Fitting a minibinder to a SecDF head subdomain protein

The starting design is a 73-residue minibinder against a SecDF P1 head subdomain domain-containing protein from Amycolatopsis. Its strands meet one target loop, its helix meets another, and a long loop of its own lies across the target's surface.

Target sequence: MRWLALVVAVLLAACSTEVPGTPAPKPALAAASPLELRFVVEAEGNVLKDKAGVSYRVGPVVLVLAEFTKASVGYAPASGHHVRLELPDDEAAKFARFTMENVGKQVAMVVAGKIAFAPVIERPVSGGVIQLDGEFTAVQAQEIVDAIKGGS

Starting binder: MEIYGLKEDGFYFVKVRFPGRGRRLIVLGFSDIREEEEFLEFAEYLARRYLEDDEELEVYIEEDGEVREVELR

The predicted pose of the binder on its target:
Amino acid sequence: MRWLALVVAVLLAACSTEVPGTPAPKPALAAASPLELRFVVEAEGNVLKDKAGVSYRVGPVVLVLAEFTKASVGYAPASGHHVRLELPDDEAAKFARFTMENVGKQVAMVVAGKIAFAPVIERPVSGGVIQLDGEFTAVQAQEIVDAIKGGS
Amino acid sequence: MEIYGLKEDGFYFVKVRFPGRGRRLIVLGFSDIREEEEFLEFAEYLARRYLEDDEELEVYIEEDGEVREVELR
């Protein structure tokens, strides 16, 4: 009778084995500067400016989108430069509900304290893709992406 | 009034310009539009809401760097 230690060693080795997770799609990243949504209002609220220096009176933050799966500059010859944002499922659901509840309202989309653009919500947006289109130059579009991603 | 539908990744991204005004209007309504007919219906809605009596309407689809003008029904 010279040997009983093997059973204990096997149990300890099993505890140290990590189970590989399901391969995940590219994960969402926390934004360095989130996308903040504020309603454009007539009388009360703070004044913010867009990149052209146009002033808007805005209410409090009503939605924050803080995680993105993609942020990039896009270009098309007639449409010009835009910023494309792709949302993870949880953020996409928040944005879809927000747009569905607020059709007809003008919302300022704010990045790093400046208005990127201030569209009227004309229909719900449920696909989890947002295109910011403020008649940007290439530099302006890239600055928005850099602020979101933290490359500034 | 100019309405652009940028077809990209199977969706139409919608942009509106008002060349005769000092104001720009850019519309969110593009992530669920997958068919040209649906884009044209949305463009008709936008024109009905925003086109003024003394303005001309131009509607464009842009895909793969090519631009074509389309007519509303």
């Amino acid at each position: 009778m010279r040997w009983l230690a093997l059973v204990v060693a096997v149990l300890l080795a099993a505890c140290s084995t990590e189970v590989p997770g399901t391969p995940a799609p590219k994960p969402a990243l926390a934004a360095a500067s989130p996308l903040e949504l504020r309603f454009v209002v007539e009388a009360e609220g703070n004044v913010l400016k867009d990149k052209a220096g146009v002033s808007y009176r805005v209410g409090p933050v009503v939605l924050v989108l803080a995680e993105f799966t993609k942020a990039s500059v896009g270009y098309a010859p007639a449409s010009g430069h835009h910023v494309r944002l792709e949302l993870p499922d949880d953020e996409a659901a928040k944005f879809a509900r927000f747009t569905m509840e607020n059709v007809g309202k003008q919302v300022a989309m704010v990045v790093a304290g400046k208005i990127a653009f201030a569209p009227v919500i004309e229909r719900p947006v449920s696909g989890g893709v947002i295109q910011l289109d403020g008649e940007f130059t290439a530099v302006q579009a890239q600055e928005i992406v850099d602020a979101i991603k933290g490359g500034s | 009034m100019e309405i652009y539908g940028l077809k990209e990744d199977g969706f139409y991204f919608v942009k509106v310009r008002f060349p005769g005004r000092g104001r720009r209007l850019i519309v969110l309504g593009f992530s669920d539009i997958r068919e040209e007919e649906e884009f044209l219906e949305f463009a008709e809605y936008l024109a009905r809401r925003y086109l003024e009596d003394d303005e001309e309407l131009e509607v464009y689809i842009e895909e793969d760097g090519e631009v074509r003008e389309v007519e509303l029904r």

The binder's strands touch target residues Ala76 to Ser79, its helix gathers around target Glu122 and Arg123, and its long loop reaches hydrophobic target residues including Met109, Phe117 and Pro119. All structures and binding effects here come from computation, not experiment. Each round mutates the parent, the best design so far.

Does a variant with Val27Lys, Phe42Tyr and Glu62Ile bind more tightly or more loosely? Val27 touches target Glu122, Phe42 touches target Glu122 and Arg123, and Glu62 hydrogen-bonds to target Ala78 and Ser79. More loosely, the prediction says. Ile62 rests against target Ala76 and Pro77 without those hydrogen bonds, and both other positions lose Glu122. Any of these losses could contribute.

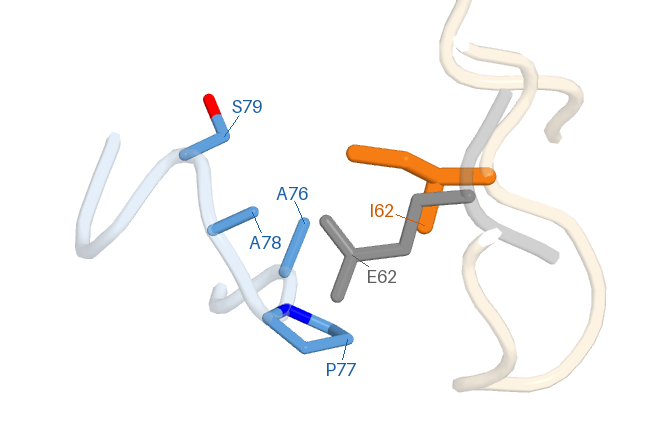
Glu62Ile beside target Ala76 to Ser79, with the old side chain gray, the new one orange and target residues blue. Here and below, any dashes link polar atoms that lie close in one sampled model; the text counts only contacts that most of the models share.

If the binder carried Phe13Leu, Phe30Ser and Tyr50Asn, would binding strengthen? The phenylalanines cover target Val129 to Gln131, and Tyr50 hydrogen-bonds to target Glu122. No, it is predicted to weaken. Leu13 and Ser30 only graze the target and Asn50 has no lasting contact, so the smaller side chains probably lack the reach.

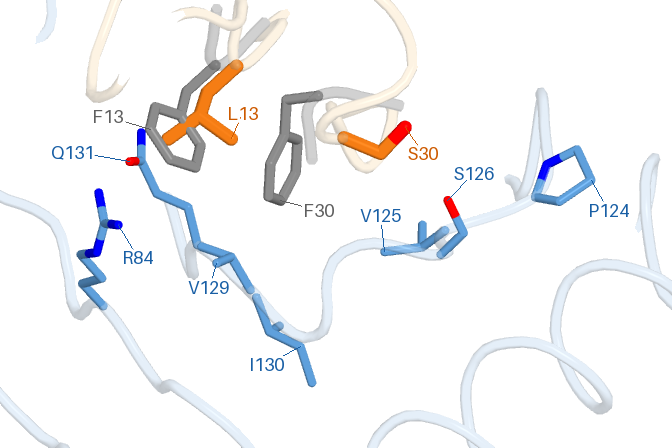
Phe30Ser and Phe13Leu near target Arg84 and Val129 to Gln131.

Had Glu38Gln replaced the acid that forms a salt bridge with target Arg123, would the binder hold more firmly? No, the modelled hold is about the same, and the parent stays. Gln38 loses steady contact, suggesting that this salt bridge adds little.

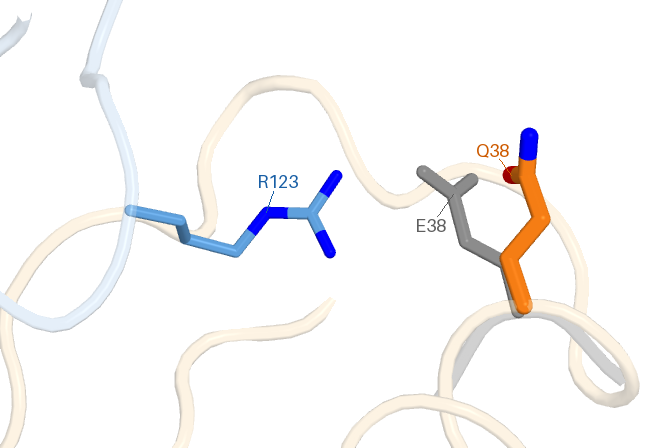
Glu38Gln beside target Arg123.

Is binding tighter or looser with Leu28Ala, Gly29Pro and Leu51Ala? Leu28 lies against target Met109 and Pro119, Gly29 skims target Arg123 and Val125, and Leu51 has no steady partner. Neither, as predicted binding is about equal, so the parent stays. Ala28 loses its contacts, but Pro29 meets target Phe117 and Pro119, and binder Phe30 gains target Phe95 and Met109. These neighbors may compensate for the missing leucine.

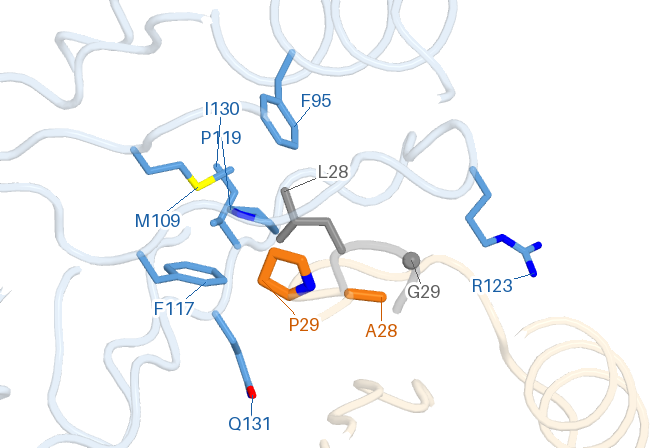
Leu28Ala and Gly29Pro near target Phe95, Met109, Phe117 and Pro119.

Would Ile26Leu, Phe30Gly and Ser31Tyr make binding stronger? Ile26 touches target Phe117, Asp133 and Gly134, Phe30 touches target Ile130 and Gln131, and Ser31 hydrogen-bonds to the target backbone at Ser126 and Gly127. Yes, it is predicted to strengthen, and this variant becomes the parent. Leu26 keeps Phe117 and adds a backbone-to-backbone hydrogen bond with target Val120, while Gly30 and Tyr31 make only glancing contact. The loop may settle better, though no single mutation can take the credit.

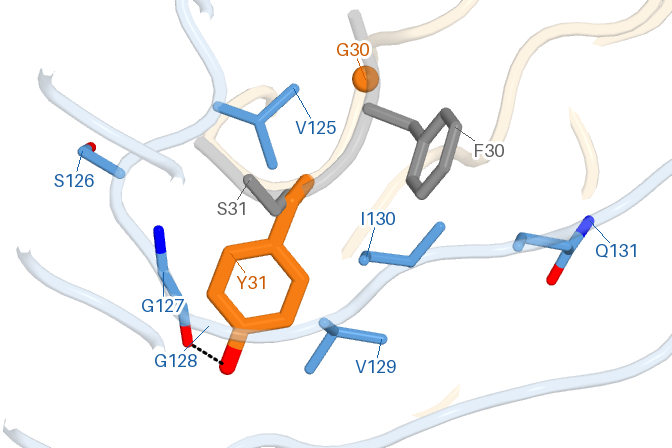
Ser31Tyr and Phe30Gly along target Val125 to Gln131.

Had the parent taken Glu8Arg, Leu25Tyr and Asp32Phe, would it grip more firmly? Glu8 forms a salt bridge with target Arg84, Leu25 brushes target Val120, and Asp32 hydrogen-bonds to target Ser126. No, the predicted grip is far weaker. The variant cannot be placed reliably, so there are no contacts to read. Repulsion between Arg8 and target Arg84 is one possible cause.

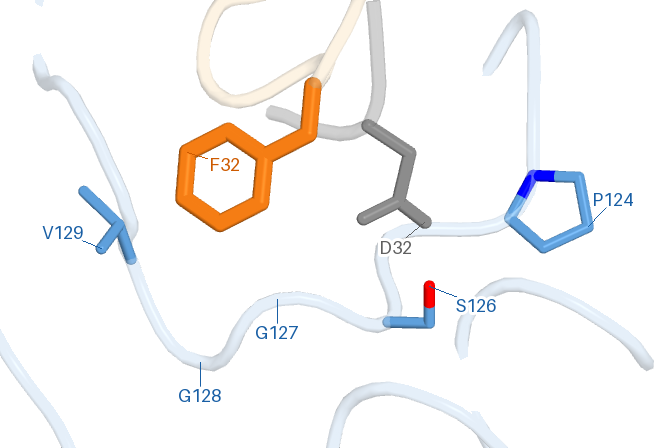
Asp32Phe near target Pro124, Ser126 and Gly127.

Does Glu71Arg, at a loop position with no steady target contact, tighten or loosen binding? It loosens the computed binding. Arg71 finds no partner either, while binder Leu6 loses target Ala76 and binder Arg17 loses its hydrogen bonds to the backbone of target Ala78 and Ser79. The contacts do not explain how the mutation would cause this.

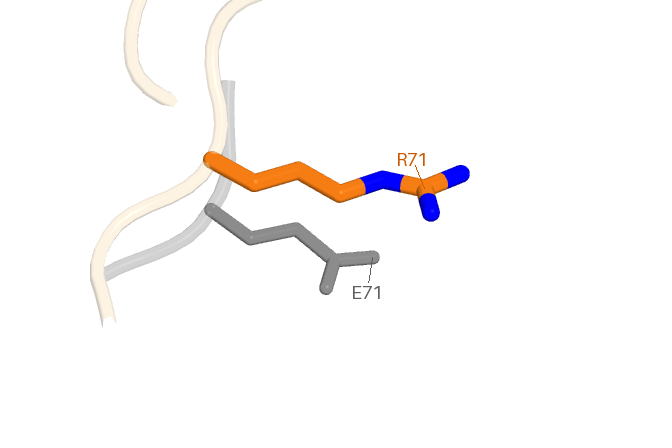
Glu71Arg, with no target residue close enough to draw.

If Phe42Asp replaced the helix's ring lying against target Glu122 and Arg123, would binding get stronger? No, it is expected to weaken. Asp42 forms a salt bridge with Arg123, but binder Arg17 again loses its bonds to the target backbone. The new charge pair probably cannot repay the loss of the ring's broad contact, especially near the acidic Glu122.

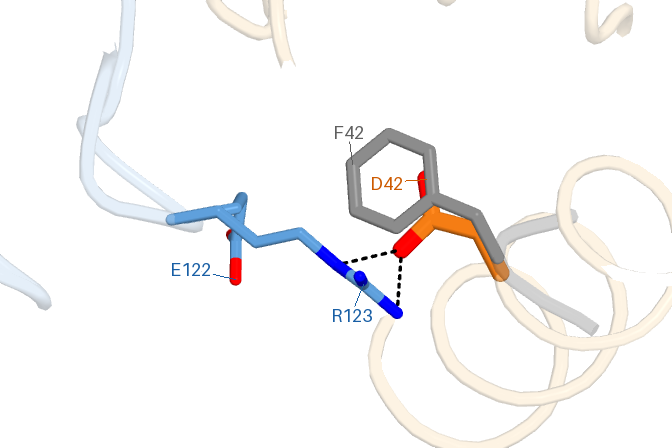
Phe42Asp beside target Glu122 and Arg123.

Had the long loop carried Gly29Ser, where glycine only skims target Arg123 and Val125, would the hold be firmer? Yes, far firmer in the prediction, and this becomes the parent. Ser29 makes a backbone-to-backbone hydrogen bond with target Gln131, and binder Leu25, Leu26 and Asp32 gain contact with target Val120, Ala118 and Val125, respectively. Since the new bond uses the backbone, serine probably helps by favoring a loop shape that flexible glycine holds poorly.

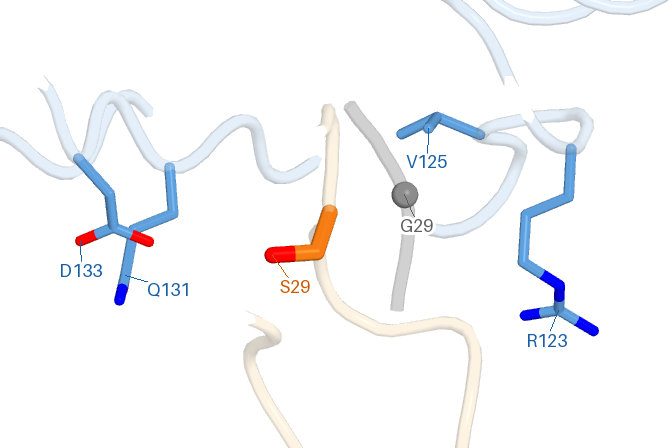
Gly29Ser among target Arg123, Val125, Gln131 and Asp133.

Do Leu28Asp and Glu62Tyr give a tighter or a looser complex? Leu28 now nestles among target Phe95, Met109, Pro119 and Val125, and Glu62 bonds to target Ala78 and Ser79. A far looser one is predicted, with no dependable placement of the binder. A charge in a hydrophobic patch and the loss of glutamate's hydrogen bonds are both plausible costs.

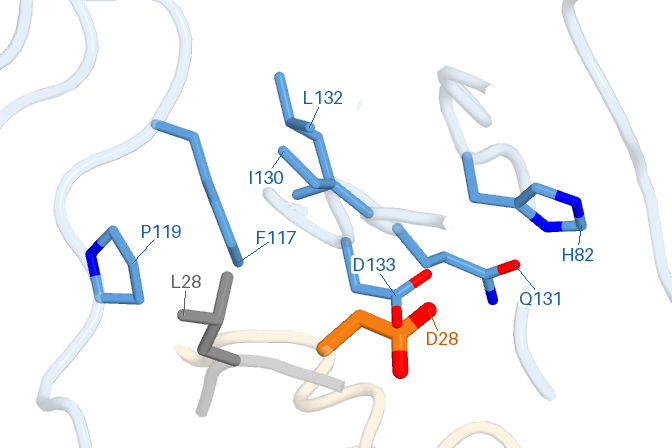
Leu28Asp, laid onto the parent's pose, near target Phe117, Pro119 and Ile130.

If the binder carried Tyr31Phe, Leu46Ser and Glu62Asp, would it bind more strongly? Tyr31 touches target Gly127 and Val129, Leu46 touches target Glu122, and Glu62 bonds to target Ala78 and Ser79. No, modelled binding weakens greatly. Phe31 shifts to target Val125, Ser46 still touches Glu122, and Asp62 bonds only to Ala78. The shorter acid may fall short of Ser79, though its share of the loss is unknown.

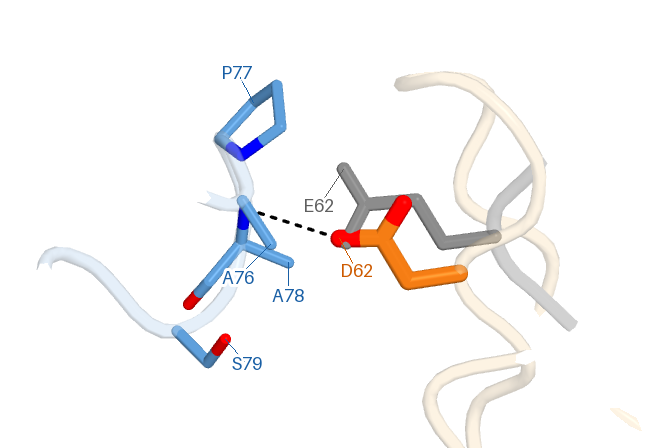
Glu62Asp beside target Ala76 to Ser79.

Had Ser29Arg replaced the serine whose backbone pairs with target Gln131, would the grip be firmer? No, it is computed to be far less firm. Arg29 touches and hydrogen-bonds to Gln131, but the backbone pairing is gone, as are binder Arg17's bonds to the target backbone. The bulky side chain probably displaces the loop.

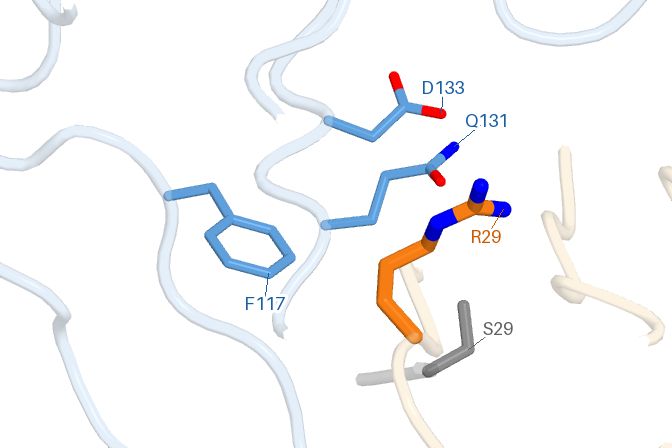
Ser29Arg near target Phe117, Gln131 and Asp133.

Does Ile33Asp, at a loop residue resting against target Arg123, make binding tighter or looser? Far looser, according to the prediction. Asp33 gains a salt bridge with Arg123, but binder Ser29 loses its backbone bond to target Gln131. As at position 42, nonpolar contact seems to suit this arginine better than an added acid.

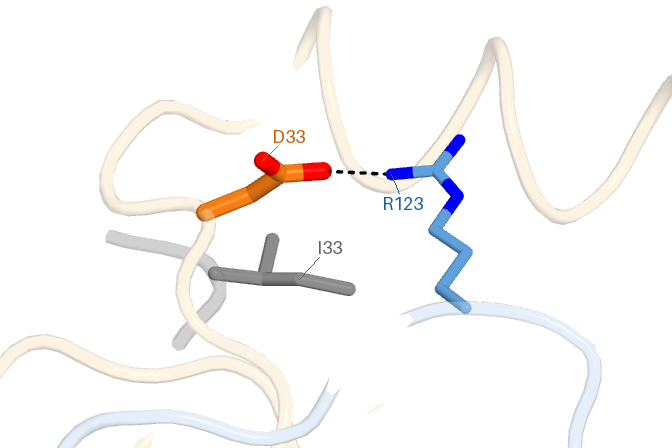
Ile33Asp beside target Arg123.

Would binding strengthen with Lys15His and Phe42Asn? Lys15 bonds to the backbone of target Ser79, touches target Asp133 and forms a salt bridge with target Glu135, while Phe42 covers target Glu122 and Arg123. No, it is predicted to weaken sharply. His15 merely touches Ser79, and Asn42 hydrogen-bonds to Arg123. Losing lysine's charge and losing the ring may both matter.

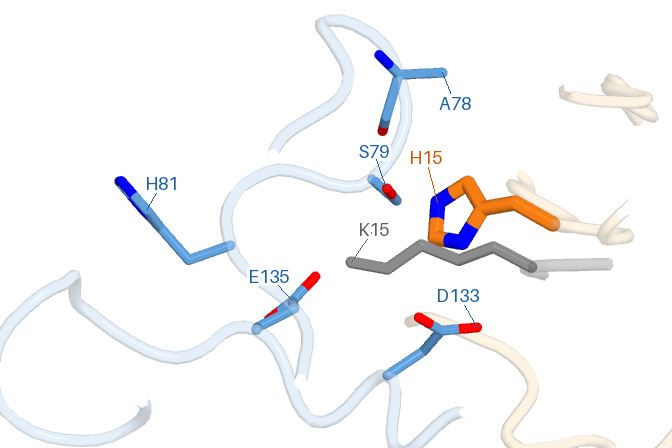
Lys15His near target Ser79, Asp133 and Glu135.

Had the loop carried Leu26Thr and Leu28Met, would it hold more firmly? Leu26 lies along target Phe117 to Pro119, and Leu28 sits in the target's hydrophobic patch. No, the expected hold is far weaker. Met28 adds contact with target Ile121 and a backbone bond to target Val120, but Thr26 loses target Ala118 and Pro119, and binder Ser29 loses its bond to target Gln131. These losses apparently outweigh the gains.

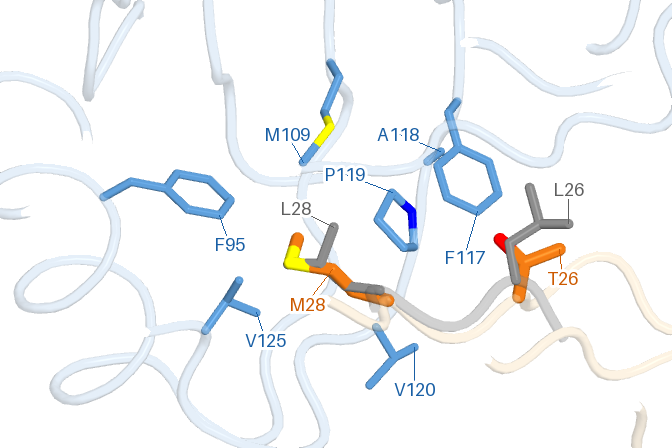
Leu28Met and Leu26Thr among target Phe95, Met109 and Phe117 to Val120.

Is the complex tighter or looser with Arg49Lys and Gly65Trp? Arg49 forms a salt bridge with target Glu122, and Gly65, in a loop, just brushes target Pro77. Tighter, the prediction says, and this becomes the parent. Lys49 keeps the salt bridge, while Trp65 lies against target Tyr75 and Pro77. Aromatic rings fit well against tyrosine and proline, which may explain the gain, but neither mutation is tested alone.

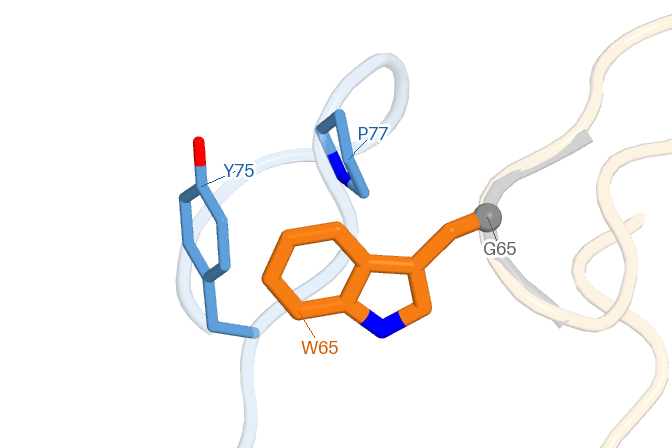
Gly65Trp beside target Tyr75 and Pro77.

If Val27Phe enlarged a loop residue that lightly touches target Phe117, Pro119 and Val120, would binding get stronger? No, computed binding is far weaker. Phe27 presses against target Val120 and Glu122, but binder Arg24, Leu25 and Leu26 lose contacts with target Tyr56, Val120 and Ala118, respectively. The ring probably makes room at its neighbors' expense.

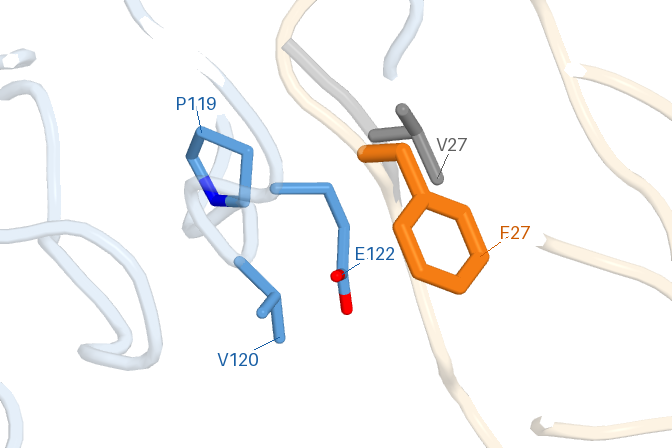
Val27Phe near target Pro119, Val120 and Glu122.

The best design carries Ile26Leu, Gly29Ser, Phe30Gly, Ser31Tyr, Arg49Lys and Gly65Trp. It is predicted to bind far better than the starting design, with a confidently modelled interface.

Final binder: MEIYGLKEDGFYFVKVRFPGRGRRLLVLSGYDIREEEEFLEFAEYLARKYLEDDEELEVYIEEDWEVREVELR

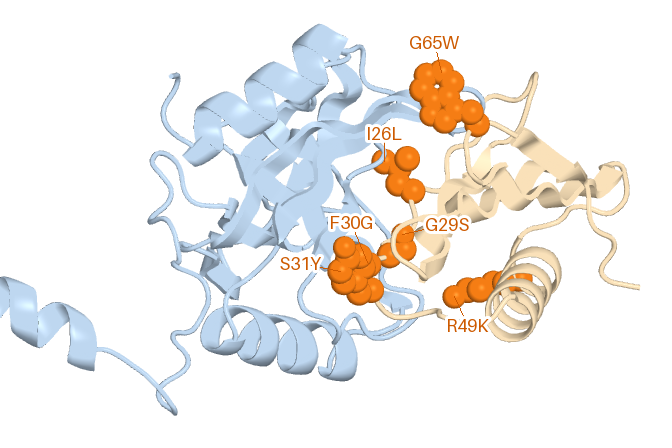
The final complex, with the target pale blue, the binder pale orange and side chains that differ from the start as orange spheres.

The predictions favor a binder loop that pairs its backbone with the target's, from Leu26 to target Val120 and from the small Ser29 to target Gln131. They favor leucines at 26 and 28 over the target's hydrophobic patch, with the modest Val27 between them. Around target Glu122 and Arg123, the favored design offers nonpolar Ile33 and Phe42, hydrogen bonds from Tyr45 and Tyr50, and a positive charge at 49. Along target Tyr75 to Ser79, it offers hydrogen bonds from Glu62, Lys15 and Arg17 and an aromatic ring at 65, with the two basic residues also pairing with target Glu135.

The predictions disfavor bulky side chains at binder positions 27 and 29, and acids at 33 and 42 even when they form salt bridges. Against this target, a new contact tends to be a poor trade if the modelled loop loses its existing hold to make it.